# Reading an antibody interface with YjgF

A phenylalanine on a helix of YjgF, a translation initiation inhibitor from Acetobacter, lies where both chains of this antibody Fv meet the target. Around it are strand methionines, a tryptophan, arginines and loops with accessible backbone. All structures and binding outcomes here are computational estimates, and none has been measured.

Target sequence: MKDKTLTRNARSAASRPHVVQTMGGFVLEGLYAPQFRGMELADQCRAAFEEAVPLLEAHDLTLRDVSRIVCHIADADEFPASFPVFRQFFSTTSPGMTMMWLKNAPSSVPKIMIDLIINVPQDEELEAGAGF

Starting antibody: VH: EVQLVQSGAEVKKPGSSVKVSCKASGYIFTIFYISWVRQAPGQGLEWMGVIDPYDGNTNYAQKFQGRVTITADESTSTAYMELSSLRSEDTAVYYCARLDLFQIIALDYWGQGTLVTVSS VL: NFMLTQPHSVSESPGKTVTISCTRSSGSKGKLVVQWYQQRPGSAPTTVIYENTLRPSGVPDRFSGSIDSSSNSASLTISGLKTEDEADYYCQSIDFPNFVMVFGGGTKLTVL

The prefixes H: and L: mark the antibody's heavy and light chains, and target residues have no prefix. Numbering is sequential along each chain. Each design is made from the template, meaning the best design so far.

## Design 1: L:Gly30 to Asn and L:Phe96 to Met

How would you describe the impact of these mutations on binding?

Result: Strongly negative, the prediction says. In the template, L:Gly30 of CDR-L1 only grazes Asp77, while L:Phe96 of CDR-L3 nestles among Phe79, Pro80, Phe83, Met99 and Trp101. The variant cannot be placed reliably on the target. Losing a ring from such an aromatic patch is a plausible cause, but either mutation could be responsible. Neither is kept.

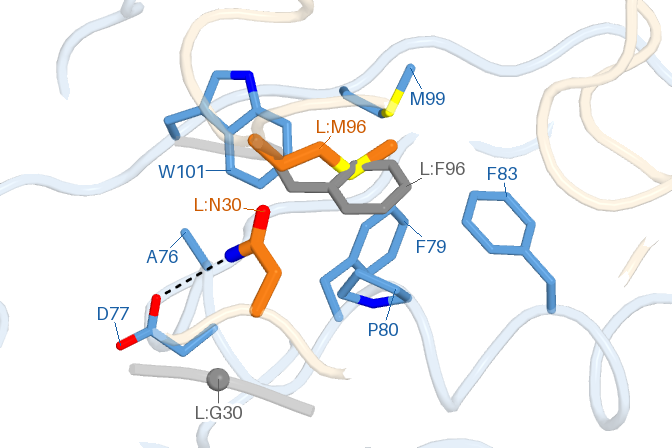
L:Phe96 to Met and L:Gly30 to Asn near Asp77, Phe79, Phe83 and Trp101, with old side chains gray, new ones orange and target residues blue. Here and below, any dashes link polar atoms that lie close in one sampled model; the text goes by what most predictions agree on, which may be fewer bonds.

## Design 2: H:Tyr54 to Phe

Is removing this CDR-H2 hydroxyl harmful or helpful?

Result: Neither, apparently, as predicted binding is about the same. Both rings rest against Arg68, which suggests that the hydroxyl adds little. The template stays.

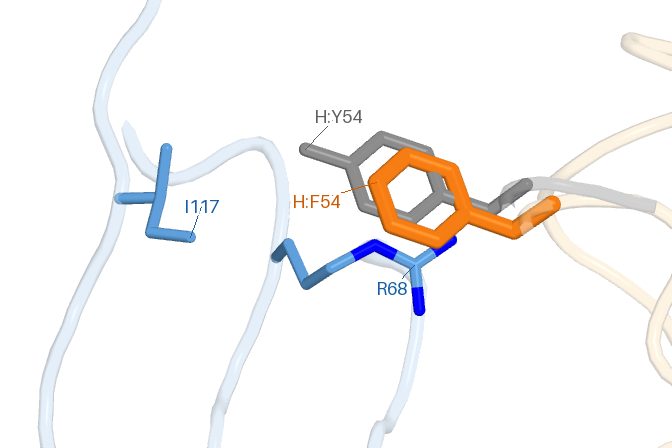
H:Tyr54 to Phe beside Arg68 and Ile117.

## Design 3: H:Ile31 to Asn and L:Phe96 to Tyr

Does this design retain, exceed or fall short of the template's binding?

Result: It is predicted to exceed it. In CDR-H1, H:Ile31 simply leans on Ser94, whereas asparagine hydrogen-bonds to that residue's backbone and lies against Pro95 and Gly96. L:Tyr96 keeps Phe79, Pro80, Phe83 and Trp101 as neighbours but loses Met99. Elsewhere, H:Gln103 gives up its hydrogen bond to the Thr93 backbone. This comparison alone cannot divide the credit, and both mutations enter the new template.

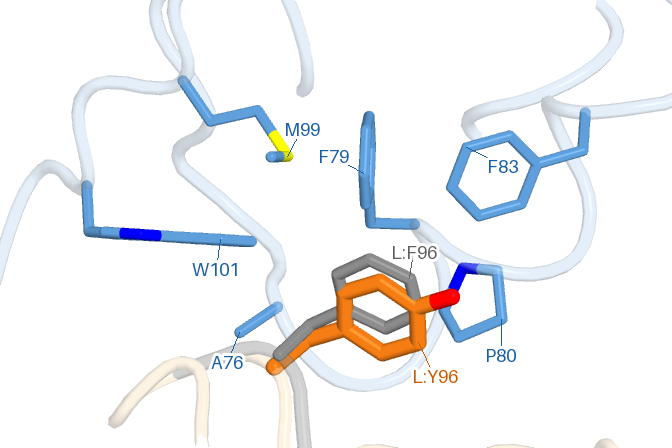
L:Phe96 to Tyr among Phe79, Pro80, Phe83, Met99 and Trp101.

## Design 4: L:Tyr96 to Thr

Would you say this variant binds more tightly or more loosely than the template?

Result: More loosely, as modelled. Threonine still reaches Pro80 and Trp101 and adds a hydrogen bond to the Ala76 backbone, but loses Phe79 and Phe83. The backbone hydrogen bond between L:Lys31 and Asp77 also goes. A small polar group seems a poor exchange for a ring spanning the patch, and the template keeps tyrosine.

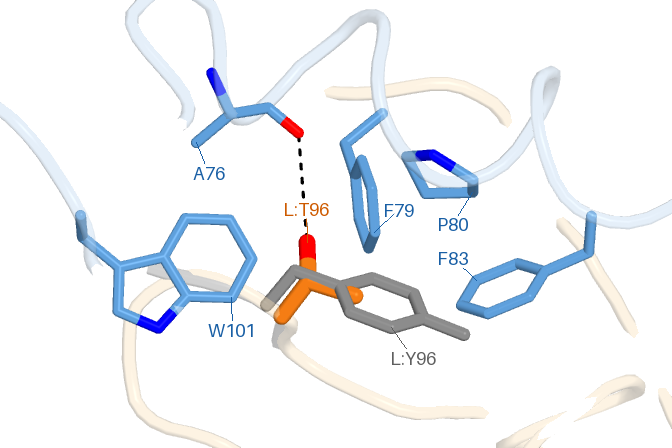
L:Tyr96 to Thr with Ala76, Phe79, Pro80, Phe83 and Trp101.

## Design 5: H:Tyr33 to His and H:Leu101 to Tyr

True or false: these mutations make the antibody a weaker binder?

Result: False; its computed binding hardly shifts. H:Tyr33 in CDR-H1 hydrogen-bonds to the Met97 backbone and contacts Met99, while the shorter histidine merely brushes Met97. In CDR-H3, H:Tyr101 keeps leucine's contacts with Phe83 and Met97 and adds Met99. A gain may offset a loss, although the pair does not establish that. Neither is carried forward.

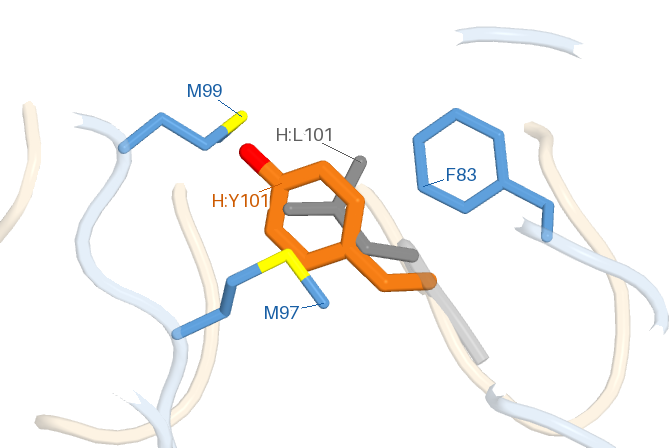
H:Leu101 to Tyr beside Phe83, Met97 and Met99.

## Design 6: H:Tyr54 to Glu and H:Phe102 to Glu

What impact would you expect these glutamates to have on binding?

Result: A very negative one, according to the prediction. In the template, H:Tyr54 lies along Arg68, and H:Phe102 of CDR-H3 sits among Ile69, Phe86, Phe90, Pro95 and Met97. No dependable arrangement emerges for the variant. Burying a charge in that oily pocket is probably costly, though its effect cannot be separated from that of H:Glu54. Both are dropped.

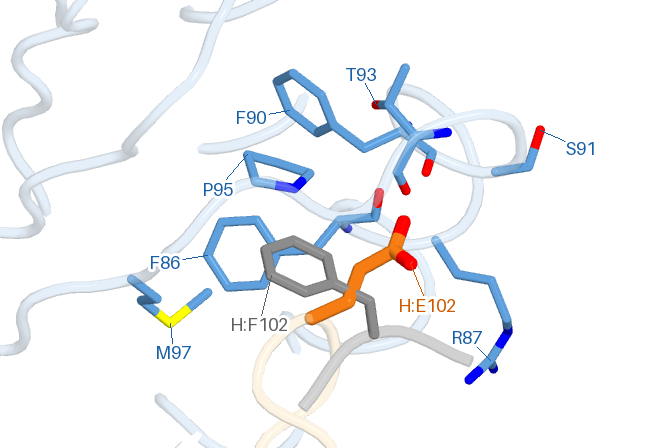
H:Phe102 to Glu, laid onto the template's pose, near Phe86, Phe90, Pro95 and Met97.

## Design 7: L:Gly30 to Tyr

Is a large ring at this CDR-L1 position harmful or helpful?

Result: Harmful to predicted binding. Where glycine scarcely meets Asp77, tyrosine contacts Ala76 and Asp77 and hydrogen-bonds to the latter through its own backbone. However, neighbouring L:Lys31 loses both its backbone bond to Asp77 and its contact with Ala81. The loop may need glycine's small size or flexibility to sit well, and glycine stays.

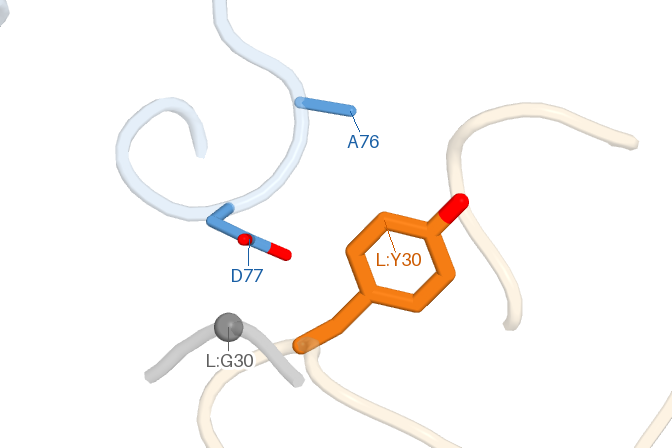
L:Gly30 to Tyr next to Ala76 and Asp77.

## Design 8: H:Phe32 to Leu

Does this CDR-H1 variant exceed the template's binding, retain it or fall short?

Result: It is expected to retain it. Phenylalanine touches Ser94, while leucine finds no lasting partner. The H:Tyr33 bond to Met97, the H:Asp52 salt bridge to Arg68 and the H:Phe102 contact with Ile69 also disappear. In return, H:Leu101 reaches Met99 and H:Phe102 reaches Phe83, which may compensate. The template is unchanged.

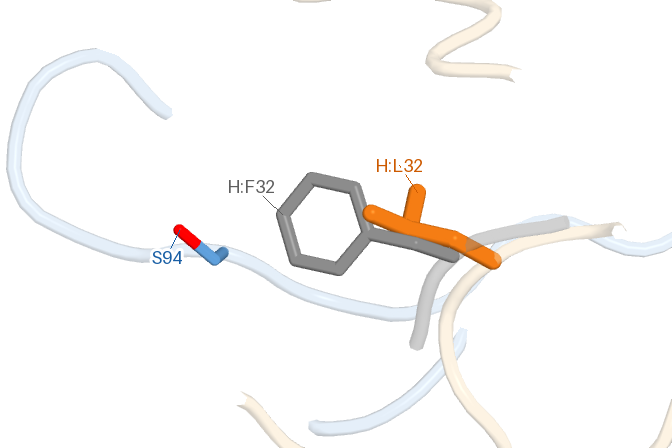
H:Phe32 to Leu beside Ser94.

## Design 9: H:Tyr33 to Ala

Can you tell whether this variant holds the target more tightly or more loosely?

Result: More loosely, by prediction. Alanine loses tyrosine's bond to the Met97 backbone and its contact with Met99, and the antibody shifts on the target. H:Ile104 gains Phe83, L:Val33 moves from Pro80 to Phe83, H:Phe102 leaves Met97, and the H:Asp52 salt bridge breaks. Since histidine is tolerated alongside H:Tyr101, bulk in this region may help seat the antibody. Tyrosine remains.

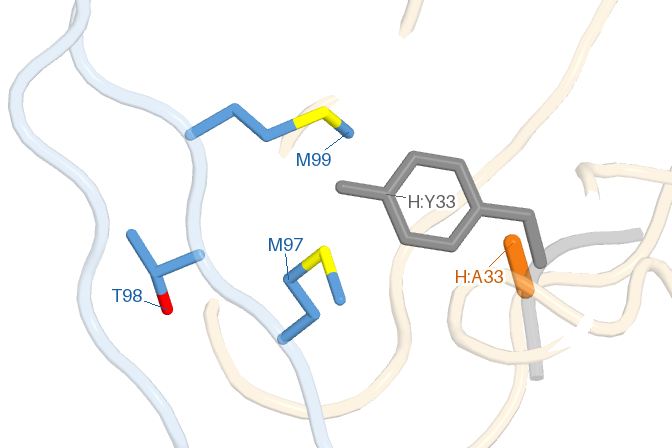
H:Tyr33 to Ala opposite Met97, Thr98 and Met99.

## Design 10: L:Phe99 to Tyr

True or false: adding this CDR-L3 hydroxyl weakens binding?

Result: True, modelled binding becomes weaker. Tyrosine preserves the ring's contact with Met99 and adds a hydrogen bond to its backbone, while H:Asp52 loses its salt bridge to Arg68. That bridge also vanishes in design 8 without a net penalty, so the contacts do not fully explain the decline. The mutation is set aside.

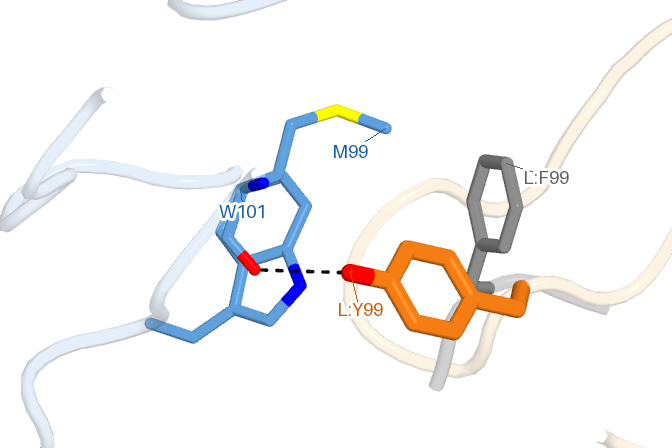
L:Phe99 to Tyr near Met99 and Trp101.

## Design 11: L:Lys31 to Arg

How would you describe the effect of this CDR-L1 mutation?

Result: Most likely negligible, going by the prediction. Both residues contact Ala81 and form a backbone-to-backbone hydrogen bond with Asp77. That bond uses no side-chain atoms, which may be why another long, positive residue serves equally well. The template keeps lysine.

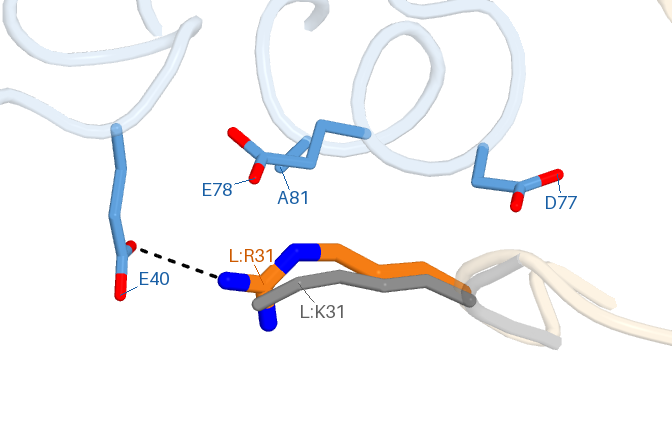
L:Lys31 to Arg with Glu40, Asp77, Glu78 and Ala81.

## Design 12: L:Tyr96 to Phe

Is returning to phenylalanine harmful or helpful?

Result: Helpful, with a large predicted gain. The ring keeps Phe79, Pro80, Phe83 and Trp101 and recovers Met99, suggesting that a hydroxyl fits this hydrophobic patch poorly. Elsewhere, H:Phe102 meets Ser94, H:Gln103 meets Ser91, and L:Lys31 trades Ala81 for Pro80.

This design becomes the template. It differs from the start only by H:Ile31 to Asn, so that mutation can now be credited with a benefit of its own.

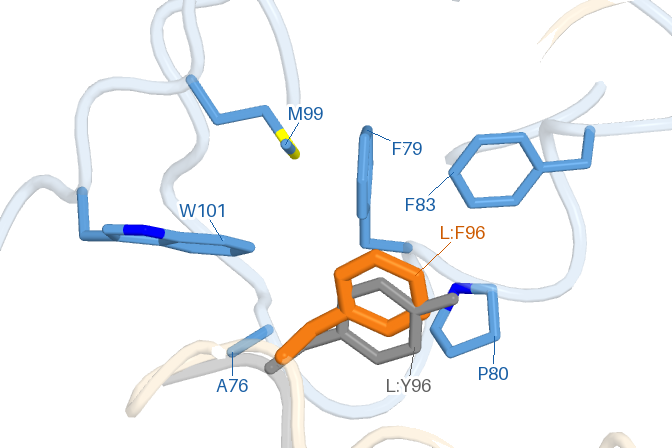
L:Tyr96 to Phe among Phe79, Pro80, Phe83, Met99 and Trp101.

## Design 13: H:Phe102 to Ile

Does this variant fall short of, retain or exceed the template's binding?

Result: Its computed binding exceeds it. Phenylalanine contacts Ile69, Phe86, Phe90, Ser94, Pro95 and Met97, and isoleucine keeps only Pro95. Next door, H:Gln103 exchanges a hydrogen bond to the Ser91 backbone for bonds to the backbones of Phe90 and Thr93, while H:Tyr33 loses Met99. The smaller hydrophobic residue may let CDR-H3 settle better against the target loop, since its own contacts do not explain the gain. Isoleucine joins the template.

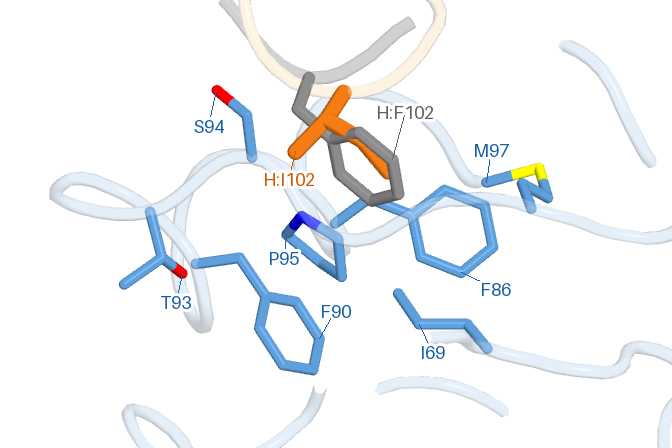
H:Phe102 to Ile with Ile69, Phe86, Phe90, Pro95 and Met97.

## Design 14: L:Pro97 to Ser

Would you expect tighter or looser binding from this CDR-L3 variant?

Result: Neither; it is predicted to bind about as well. Proline lies against Ala76 and Trp101, and its backbone hydrogen-bonds to Trp101. Serine only skims Ala76, while H:Tyr33 regains Met99. Proline's contacts seem either modest in value or offset elsewhere. The template stands.

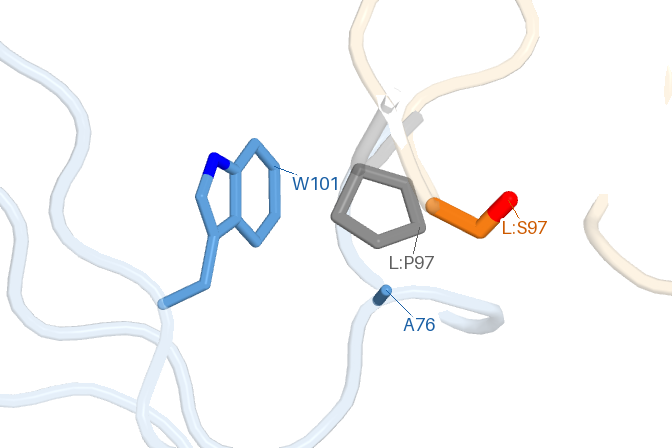
L:Pro97 to Ser beside Ala76 and Trp101.

## Design 15: H:Asn31 to Asp

True or false: this mutation makes a weaker binder?

Result: True, its predicted binding falls. Aspartate still rests against Pro95 and Gly96 but loses the hydrogen bond to the Ser94 backbone. Asparagine's amide can donate a hydrogen bond, whereas the side chains of aspartate and the original isoleucine cannot, which probably explains the preference. Asparagine is retained.

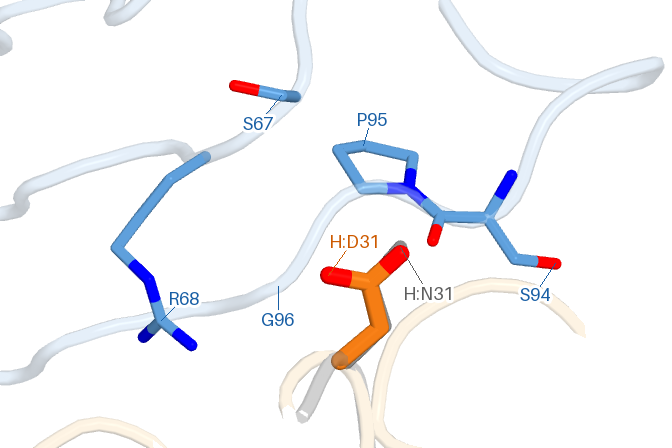
H:Asn31 to Asp near Arg68, Ser94, Pro95 and Gly96.

## Design 16: L:Lys29 to Arg

What impact does this CDR-L1 mutation have on binding?

Result: A negligible one, as computed. Arginine keeps lysine's contact with Asp77 and adds a salt bridge to it. Surface ion pairs compete with water, which may be why this one brings no clear gain. It is not adopted.

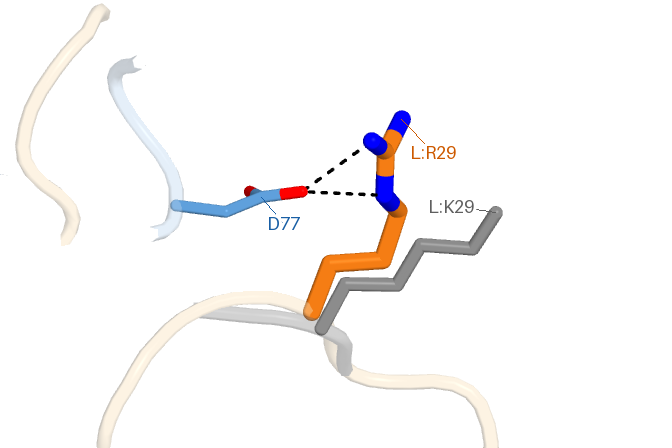
L:Lys29 to Arg next to Asp77.

## The resulting antibody

The best overall is design 13, which carries H:Ile31 to Asn and H:Phe102 to Ile. Its predicted binding is far better than that of the start, and its interface is modelled with confidence.

Final antibody: VH: EVQLVQSGAEVKKPGSSVKVSCKASGYIFTNFYISWVRQAPGQGLEWMGVIDPYDGNTNYAQKFQGRVTITADESTSTAYMELSSLRSEDTAVYYCARLDLIQIIALDYWGQGTLVTVSS VL: NFMLTQPHSVSESPGKTVTISCTRSSGSKGKLVVQWYQQRPGSAPTTVIYENTLRPSGVPDRFSGSIDSSSNSASLTISGLKTEDEADYYCQSIDFPNFVMVFGGGTKLTVL

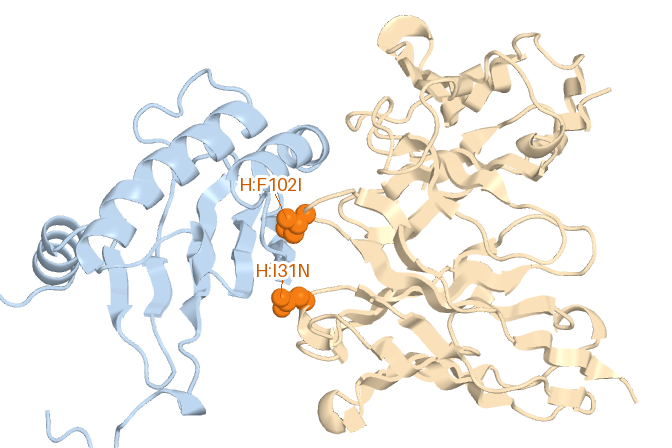
The whole final complex, with the target pale blue, the antibody pale orange and the changed side chains, H:Asn31 and H:Ile102, as orange spheres.

## What YjgF wants from a binder

The predictions favor a plain aromatic ring, L:Phe96, in the patch formed by Phe79, Pro80, Phe83, Met99 and Trp101, with H:Leu101 and H:Ile105 also meeting Phe83. Along the loop from Phe90 to Pro95, they favor hydrogen bonds to the target's backbone: an amide at H:Asn31, and apparently H:Gln103 beside the compact, hydrophobic H:Ile102. Facing the methionine strand, they favor the rings of H:Tyr33 and L:Phe99.

They disfavor tyrosine or threonine in place of L:Phe96, a hydroxyl on L:Phe99, alanine for H:Tyr33, aspartate for H:Asn31 and a bulky ring for L:Gly30. Paired glutamates at heavy-chain positions 54 and 102 fare especially poorly, while conservative changes at H:Tyr54, L:Lys29 and L:Lys31 matter little. Extra contacts alone do not ensure better predicted binding, so each side chain is best judged together with what its neighbours gain or lose.